This site asks an antibody to cover exposed hydrophobic side chains while accommodating the many acidic groups, and several basic ones, that surround them on neighbouring strands and loops. The target is RPABC3, a subunit shared by RNA polymerases I, II and III, from Basidiomycota. Every structure here is a prediction, and every effect on binding is computed from those models rather than measured.

Target sequence: MAAAGILFDDLFTIRELDKGGPKFDRVSRLEAHSDNHDMNVTLDFHNELFPIQDKEKFSLALASDLNVDPTGQKDALDLSRLPSGTLADEWEYVMYGKVYKFDEGTQEKVKVYISFGGLLMCLEGNYRHISQITVGSEIYSLMRKS

Starting antibody Fv: VH: QVQLQQSDAELVKPGASVKISCKASGYDFTAVPMHWVKQKPEQGLEWIGYIRLLLGRIKYNEKFKGKATLTADKSSSTAYMQLNSLTSEDSAVYFCKMGFFSYWGQGTTLTVSS VL: DIVMTQSQKFMSTSLGNRVSVTCKASQNVGNRLAWFQQKPGQSPKTLIYSASFRFSGVPDRFTGSGSGTDFTLTINNVQSEDLAEYFCQQDLSLPLTFGGGTKLEIK

Co-folded model of the target and the binder:
Amino acid sequence: MAAAGILFDDLFTIRELDKGGPKFDRVSRLEAHSDNHDMNVTLDFHNELFPIQDKEKFSLALASDLNVDPTGQKDALDLSRLPSGTLADEWEYVMYGKVYKFDEGTQEKVKVYISFGGLLMCLEGNYRHISQITVGSEIYSLMRKS
Amino acid sequence: QVQLQQSDAELVKPGASVKISCKASGYDFTAVPMHWVKQKPEQGLEWIGYIRLLLGRIKYNEKFKGKATLTADKSSSTAYMQLNSLTSEDSAVYFCKMGFFSYWGQGTTLTVSS
Amino acid sequence: DIVMTQSQKFMSTSLGNRVSVTCKASQNVGNRLAWFQQKPGQSPKTLIYSASFRFSGVPDRFTGSGSGTDFTLTINNVQSEDLAEYFCQQDLSLPLTFGGGTKLEIK
């Protein structure tokens, strides 16, 4: 049974970091491939907030909603139970964004495009793994090193 | 560039309270937690807790529950730590620290004089 | 709580030498181990994350190794600016905990 609010999760291995060009000073672009769902991701991120290098692994979850206790006393969504083998109590890097495009690709492979305040994600793979993601929806990316 | 600027050193009397600030610039304040760490001279570092606004989460080291209160103001990108019921054991340098891996503030020296 | 132990509080060396600072965890922490450098009168700076990866701007003469419970920070070709205290920290579980520190003196 999927956890409430989780639209996607997997463990990714970085294949390329800042491919073919000079980096922006604090933003890197990673390209990674997932262990469980045969997904590809391209993602812009703040490389000092989430330092990571080629061949490292990270857990990625996409969530539709984060209920926030105004006092910070209670977690509205317990994401520590994600099945991707996460052992830490906390996600290390979290971004808020909006799904802006969904391309049908070829032969059941599709692409979903998300903007996190100008930091872009493209998640590509079989539709069955990302079918709950809809254009125009608000979405959170949650990342943790493995 | 990422910067964490902490408030100035404090000299206070036992029993008082103090509020230390940590202003963040150069990054998305909500993407990672803000940690607080205590250092006494010639002693190790102690993790006090963290606050993260995006997840609505505050966690404390059990040793500091009731002693420390963590808050933050998103509009000013400033985190705060209030220390209550001060004693000489609270005299230390206090650091804010961005996320799990990144930068530390310059430190705020607190002196609790008898 | 996971206890982090740095058995040597003080170490002395000469310029150009190689030194190793050790850190032991009371439980298996995998690679969830960081190293920090604190120069006199300054705040800590991150050197190593995930046991073996250098943080941005850290010279390659600093290397981290180990996994599980036993970890080492190695400083090759020690420079005068390496006069500092070195701390390990685990980030596997809360509360986050630090080693007691190792002060490196350069003769």
């Amino acid at each position: 049974m999927a956890a409430a609010g989780i639209l996607f999760d997997d463990l990714f291995t970085i294949r390329e970091l800042d491919k073919g060009g000079p980096k922006f000073d604090r933003v890197s672009r990673l390209e990674a491939h997932s262990d469980n769902h045969d997904m590809n991701v391209t993602l812009d991120f703040h490389n000092e907030l989430f330092p990571i290098q080629d061949k490292e692994k990270f857990s990625l979850a996409l969530a539709s909603d984060l209920n926030v206790d105004p006092t910070g006393q209670k977690d509205a969504l317990d994401l520590s139970r994600l099945p991707s083998g996460t052992l830490a109590d906390e996600w290390e890097y979290v971004m808020y964004g909006k799904v802006y495009k969904f391309d049908e690709g070829t032969q059941e492979k599709v692409k979903v495009y998300i903007s996190f305040g100008g930091l872009l994600m493209c998640l590509e793979g079989n539709y069955r793994h990302i079918s709950q993601i809809t254009v125009g929806s608000e979405i959170y990316s949650l990342m943790r090193k493995s | 560039q990422v910067q964490l600027q902490q408030s100035d050193a404090e000299l206070v009397k036992p029993g008082a309270s103090v509020k230390i600030s940590c202003k963040a610039s150069g990054y998305d304040f909500t993407a990672v937690p803000m940690h607080w760490v205590k250092q006494k001279p010639e002693q190790g570092l102690e993790w006090i807790g963290y606050i993260r606004l995006l997840l609505g989460r505050i966690k404390y080291n059990e040793k500091f529950k009731g002693k420390a209160t963590l808050t933050a103001d998103k509009s000013s990108s400033t985190a705060y730590m209030q220390l209550n019921s001060l004693t000489s054991e609270d005299s230390a340098v206090y650091f804010c620290k961005m996320g799990f891996f990144s930068y530390w503030g310059q430190g705020t020296t607190l002196t609790v004089s008898s | 709580d996971i206890v982090m132990t740095q058995s040597q509080k003080f170490m002395s060396t000469s310029l150009g030498n190689r030194v190793s600072v050790t850190c032991k965890a009371s439980q298996n922490v995998g690679n969830r181990l960081a190293w920090f450098q604190q120069k006199p009168g300054q705040s800590p700076k991150t050197l190593i994350y995930s046991a073996s990866f250098r943080f941005s701007g850290v010279p390659d003469r600093f290397t981290g190794s180990g996994s599980g419970t036993d970890f080492t920070l190695t400083i090759n070709n020690v420079q005068s600016e390496d006069l500092a205290e070195y701390f390990c920290q685990q980030d596997l579980s809360l509360p986050l905990t630090f080693g007691g520190g190792t002060k490196l003196e350069i003769k």

Numbering is sequential along each chain. Antibody residues are labelled heavy or light; all others belong to the target.

Trial 1 makes light Tyr49Phe + Phe53Asp. Light Tyr49 rests against Pro51 and Lys145 and hydrogen-bonds to Gln53, while light Phe53 lies on Gln53 and Glu56. Predicted binding is reduced. Light Phe49 retains only Pro51, and light Asp53 pairs with Lys145 but sits near Glu56. The lost hydrogen bond and charge repulsion may both contribute, and the starting design remains the current lead.

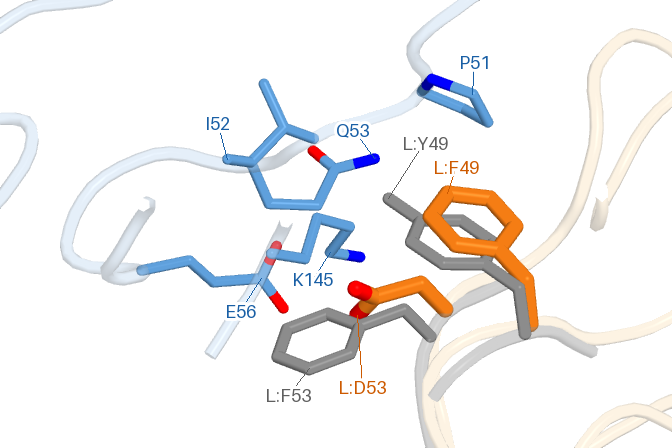
Light Tyr49Phe + Phe53Asp near Pro51, Gln53, Glu56 and Lys145, with old side chains gray, new ones orange and target residues blue. Here and below, any dashes link polar atoms that lie close in one sampled model; the text goes by what most predictions agree on, which may be fewer bonds.

Trial 2 is heavy Ala31Ile. The alanine contacts Tyr93 and forms a backbone-to-backbone hydrogen bond with Val94. The variant is predicted to bind far more weakly. No reliable pose emerges, perhaps because a branched side chain cannot fit where the backbones approach so closely.

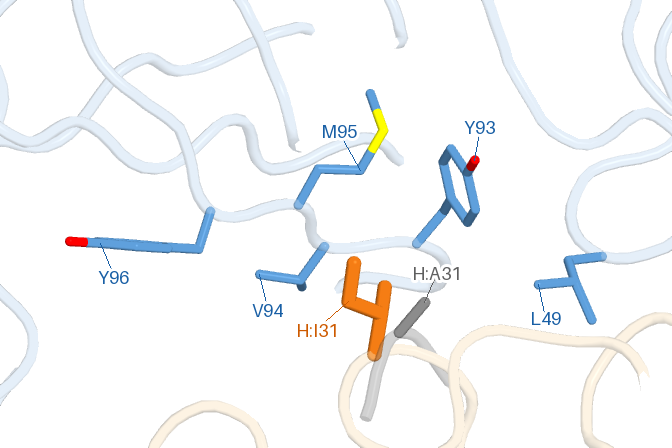
Heavy Ala31Ile laid onto the earlier pose, near Tyr93 and Val94.

Trial 3 combines heavy Arg57Tyr + Phe101Tyr. The arginine forms a salt bridge with Glu90, and the phenylalanine contacts Pro51, Glu92 and Lys145. Predicted binding is improved, and this becomes the current lead. Heavy Tyr57 only grazes Val68 and Asp89, heavy Tyr101 keeps Pro51 and Lys145, and heavy Leu54 gains Tyr96. The salt bridge appears dispensable, although neither replacement can be credited individually.

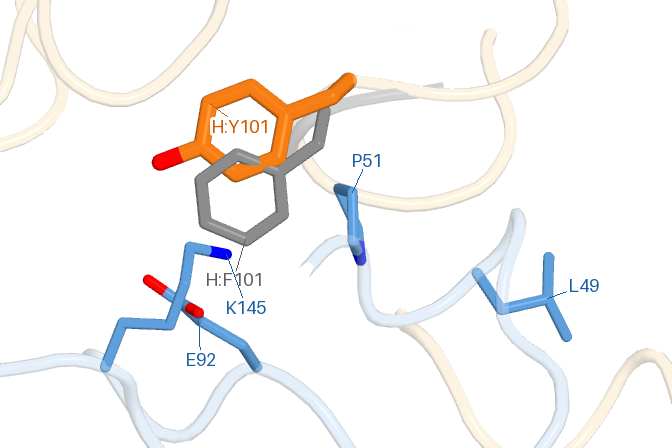
Heavy Phe101Tyr beside Pro51, Glu92 and Lys145.

Trial 4, light Ser56Tyr, changes a residue that just reaches Glu48. Predicted binding is essentially unchanged, and the current lead stays. The tyrosine makes equally little contact, suggesting that this position lies at the rim.

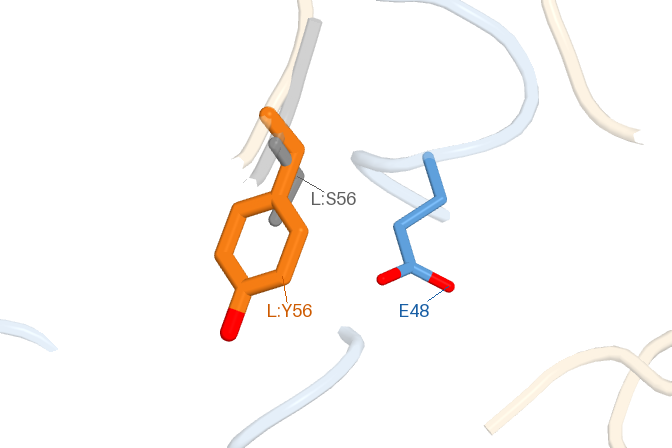
Light Ser56Tyr near Glu48.

In trial 5, heavy Ser102Leu replaces a serine that touches Leu49 and hydrogen-bonds to the Glu48 backbone. The replacement is predicted to be helpful and is carried forward. Leucine lies against both Leu49 and Pro51, and heavy Tyr101 trades its packing for a hydrogen bond to Lys145. Covering this nonpolar patch probably outweighs losing the serine's bond.

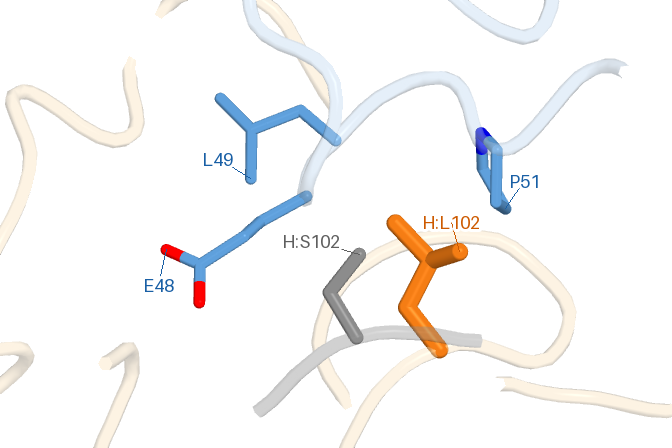
Heavy Ser102Leu beside Glu48, Leu49 and Pro51.

Trial 6 pairs heavy Val32Tyr + light Arg54Asn. The valine contacts Leu49, and the arginine makes a backbone hydrogen bond with Gln53. Predicted binding is greatly reduced. The antibody adopts a different pose, with heavy Tyr32 against Val68, Thr86 and Leu87 and light Asn54 scarcely reaching Arg81. The ring may be too large for the valine's place, though its effect is not isolated.

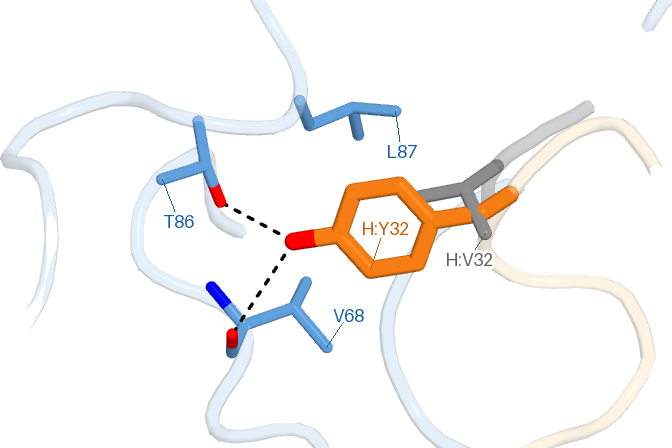
Heavy Val32Tyr near Val68, Thr86 and Leu87, with the old antibody laid onto the new pose.

Trial 7 is light Arg32His. The arginine forms a salt bridge with Glu92 and hydrogen-bonds to the Lys145 backbone, but also lies against the like-charged Arg144. The replacement is predicted to be harmless and is not adopted here. Histidine contacts only Arg144, so relief from repulsion may balance the lost bonds.

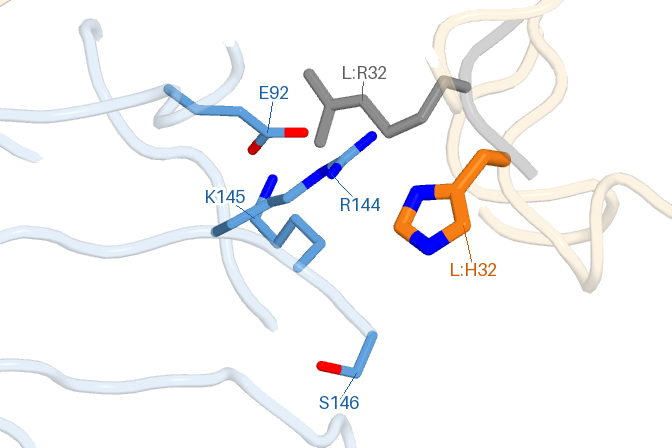
Light Arg32His among Glu92, Arg144, Lys145 and Ser146.

Trial 8 makes heavy Tyr50Ser + light Asn31Tyr. The tyrosine touches and hydrogen-bonds to Glu90, and the asparagine bonds to the Ser146 backbone. Predicted binding is about the same, leaving the current lead in place. Heavy Ser50 has no persistent contact and light Tyr31 merely brushes Ser146, suggesting that neither original bond is essential.

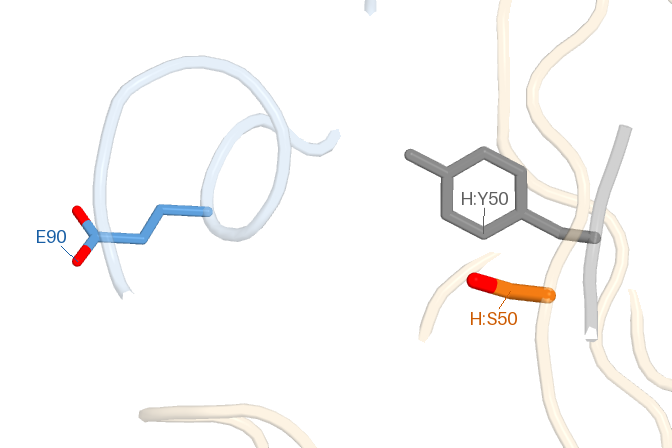
Heavy Tyr50Ser near Glu90.

Trial 9, heavy Val32Glu + Tyr50Phe, alters the residues touching Leu49 and Glu90, respectively. This variant is predicted to bind much more weakly. The pose shifts: heavy Glu32 still meets Leu49, heavy Phe50 only skims Asp89, and heavy Tyr101 loses Glu92. Since trial 8 tolerates losing the tyrosine, the likelier cause is a carboxylate pressed against a hydrophobic residue.

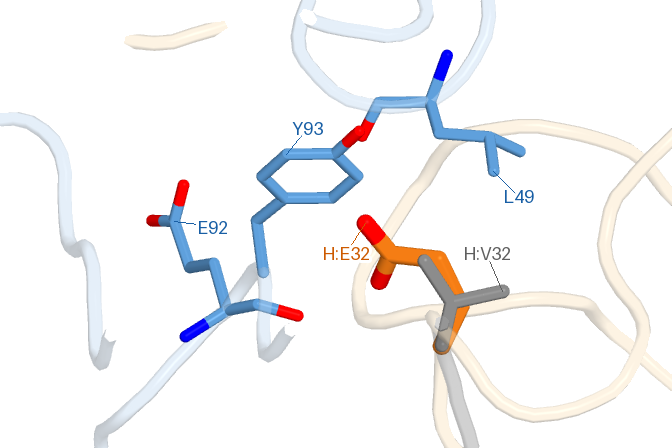
Heavy Val32Glu near Leu49, Glu92 and Tyr93.

Trial 10 introduces heavy Phe29Val + light Arg32His + light Tyr49Arg + light Ser93Arg. Heavy Phe29 and light Ser93 have no persistent contacts, and light Arg32 sits as in trial 7. Light Tyr49 touches Lys145 and hydrogen-bonds to Gln53, Glu56 and the Pro51 backbone. The variant is predicted to bind more tightly and becomes the current lead.

Light Arg49 keeps the Pro51 and Lys145 contacts and forms a salt bridge with Glu56. Light Arg93 reaches Leu87, despite nearby Arg81, while light His32 rests on Ser146 and heavy Val29 grazes Leu49. Elsewhere, heavy Lys59 pairs with Asp75 and light Leu92 gains a backbone hydrogen bond with Arg144. Positive charge near Glu56 plausibly helps, but the gain belongs to the set.

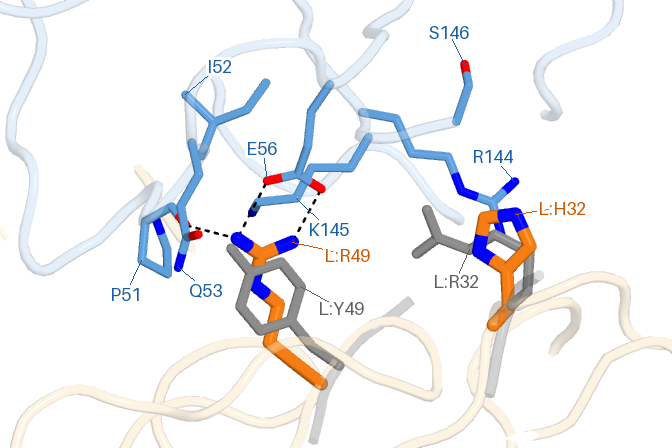
Light Tyr49Arg + Arg32His near Pro51, Glu56, Arg144, Lys145 and Ser146.

Trial 11 makes light Arg49Tyr + Phe53Asn + Leu92Glu + Leu94Val. Light Arg49 pairs with Glu56, light Phe53 covers Gln53 and Glu56, and light Leu92 and Leu94 make backbone hydrogen bonds with Arg144 and Glu90, respectively. Predicted binding is effectively unchanged, so the set is not retained. Both backbone bonds survive, light Asn53 hydrogen-bonds to Glu56, and light Glu92 forms a salt bridge with Arg144. These new contacts may offset the lost Glu56 salt bridge.

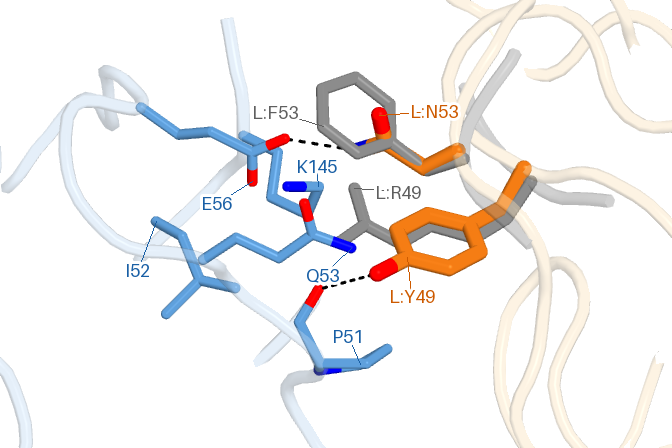
Light Arg49Tyr + Phe53Asn near Pro51, Gln53, Glu56 and Lys145.

Trial 12, heavy Pro33Arg, replaces a proline in faint contact with Glu92. It is predicted to be very harmful. The arginine reaches Glu90 and the Trp91 backbone, but heavy Tyr50, Leu54 and Tyr57 lose contacts with Asp89, Met95 and Val68, respectively. Added bulk or the loss of proline's rigidity may disturb the adjacent loop.

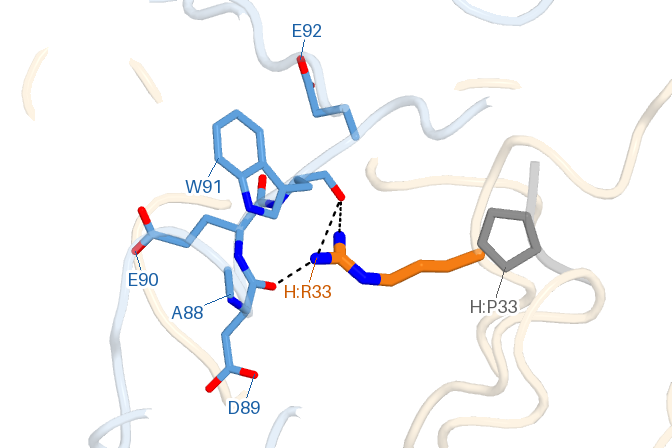
Heavy Pro33Arg beside Glu90, Trp91 and Glu92.

Trial 13 is light Asn31Ser, at a residue that now only brushes Ser146. Predicted binding is unaffected, and the current lead stands. Serine makes no lasting contact, consistent with a peripheral position.

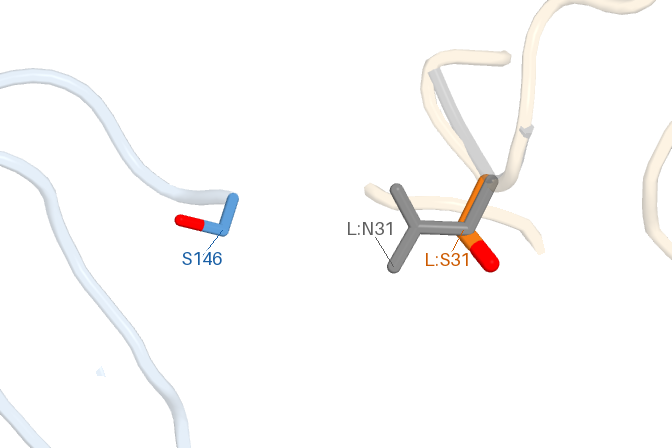
Light Asn31Ser near Ser146.

In trial 14, heavy Gly56Ile adds a side chain where glycine lightly touches Pro70. The replacement is predicted to be harmless and is not kept. Isoleucine finds no stable partner, so it probably points away from the target.

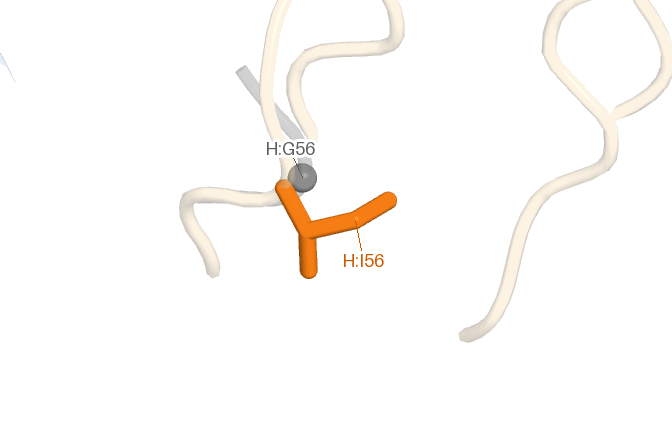
Heavy Gly56Ile, with no target residue close enough to draw.

Trial 15, heavy Gly56Ser, changes the same glycine near Pro70. Predicted binding is unchanged, as is the current lead. Serine just reaches Asp75. As with isoleucine, the salt bridge between heavy Lys59 and Asp75 disappears, suggesting that it contributes little.

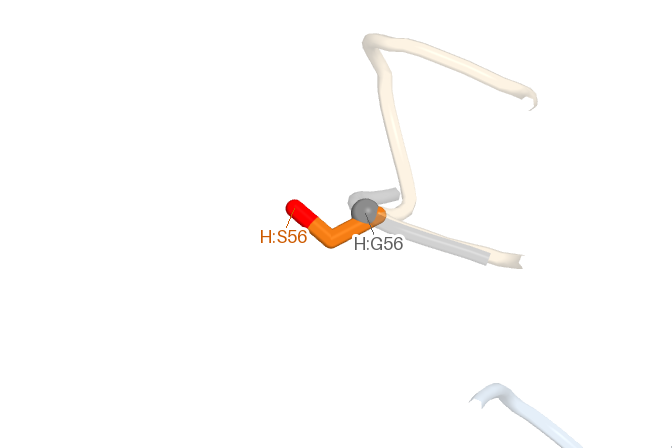
Heavy Gly56Ser, with no target residue close enough to draw.

The best design is that of trial 10, which has a confidently modelled interface and is predicted to bind far more tightly than the start. It carries heavy Phe29Val + Arg57Tyr + Phe101Tyr + Ser102Leu and light Arg32His + Tyr49Arg + Ser93Arg.

Final sequence: VH: QVQLQQSDAELVKPGASVKISCKASGYDVTAVPMHWVKQKPEQGLEWIGYIRLLLGYIKYNEKFKGKATLTADKSSSTAYMQLNSLTSEDSAVYFCKMGFYLYWGQGTTLTVSS VL: DIVMTQSQKFMSTSLGNRVSVTCKASQNVGNHLAWFQQKPGQSPKTLIRSASFRFSGVPDRFTGSGSGTDFTLTINNVQSEDLAEYFCQQDLRLPLTFGGGTKLEIK

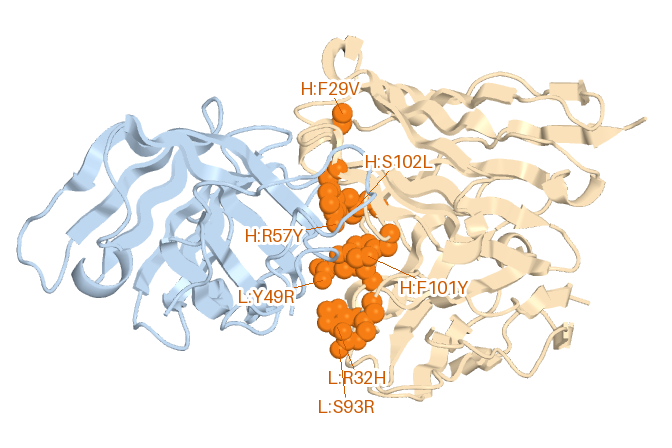
The final complex, with target pale blue, antibody pale orange and side chains differing from the start as orange spheres.

The predictions favor a close nonpolar fit: a small residue at heavy 31 against Tyr93 and Val94, valine at heavy 32 against Leu49, proline at heavy 33, and leucine at heavy 102 over Leu49 and Pro51. Heavy Leu54, Leu55 and Tyr57 extend the modelled interface across Val94, Met95, Tyr96, Leu66 and Val68. At the charged margins, the favored designs have tyrosine at heavy 101, by Glu92 and Lys145, and a hydrogen-bonding tyrosine or arginine at light 49. Light 31, light 56 and heavy 56 tolerate the replacements tried without predicted benefit.

The predictions disfavor added bulk at heavy 31 and arginine at heavy 33. On the evidence of combined replacements, they also disfavor a large ring or an acid at heavy 32, and an acid beside Glu56. Preserving the close fit appears to matter more than keeping any single salt bridge.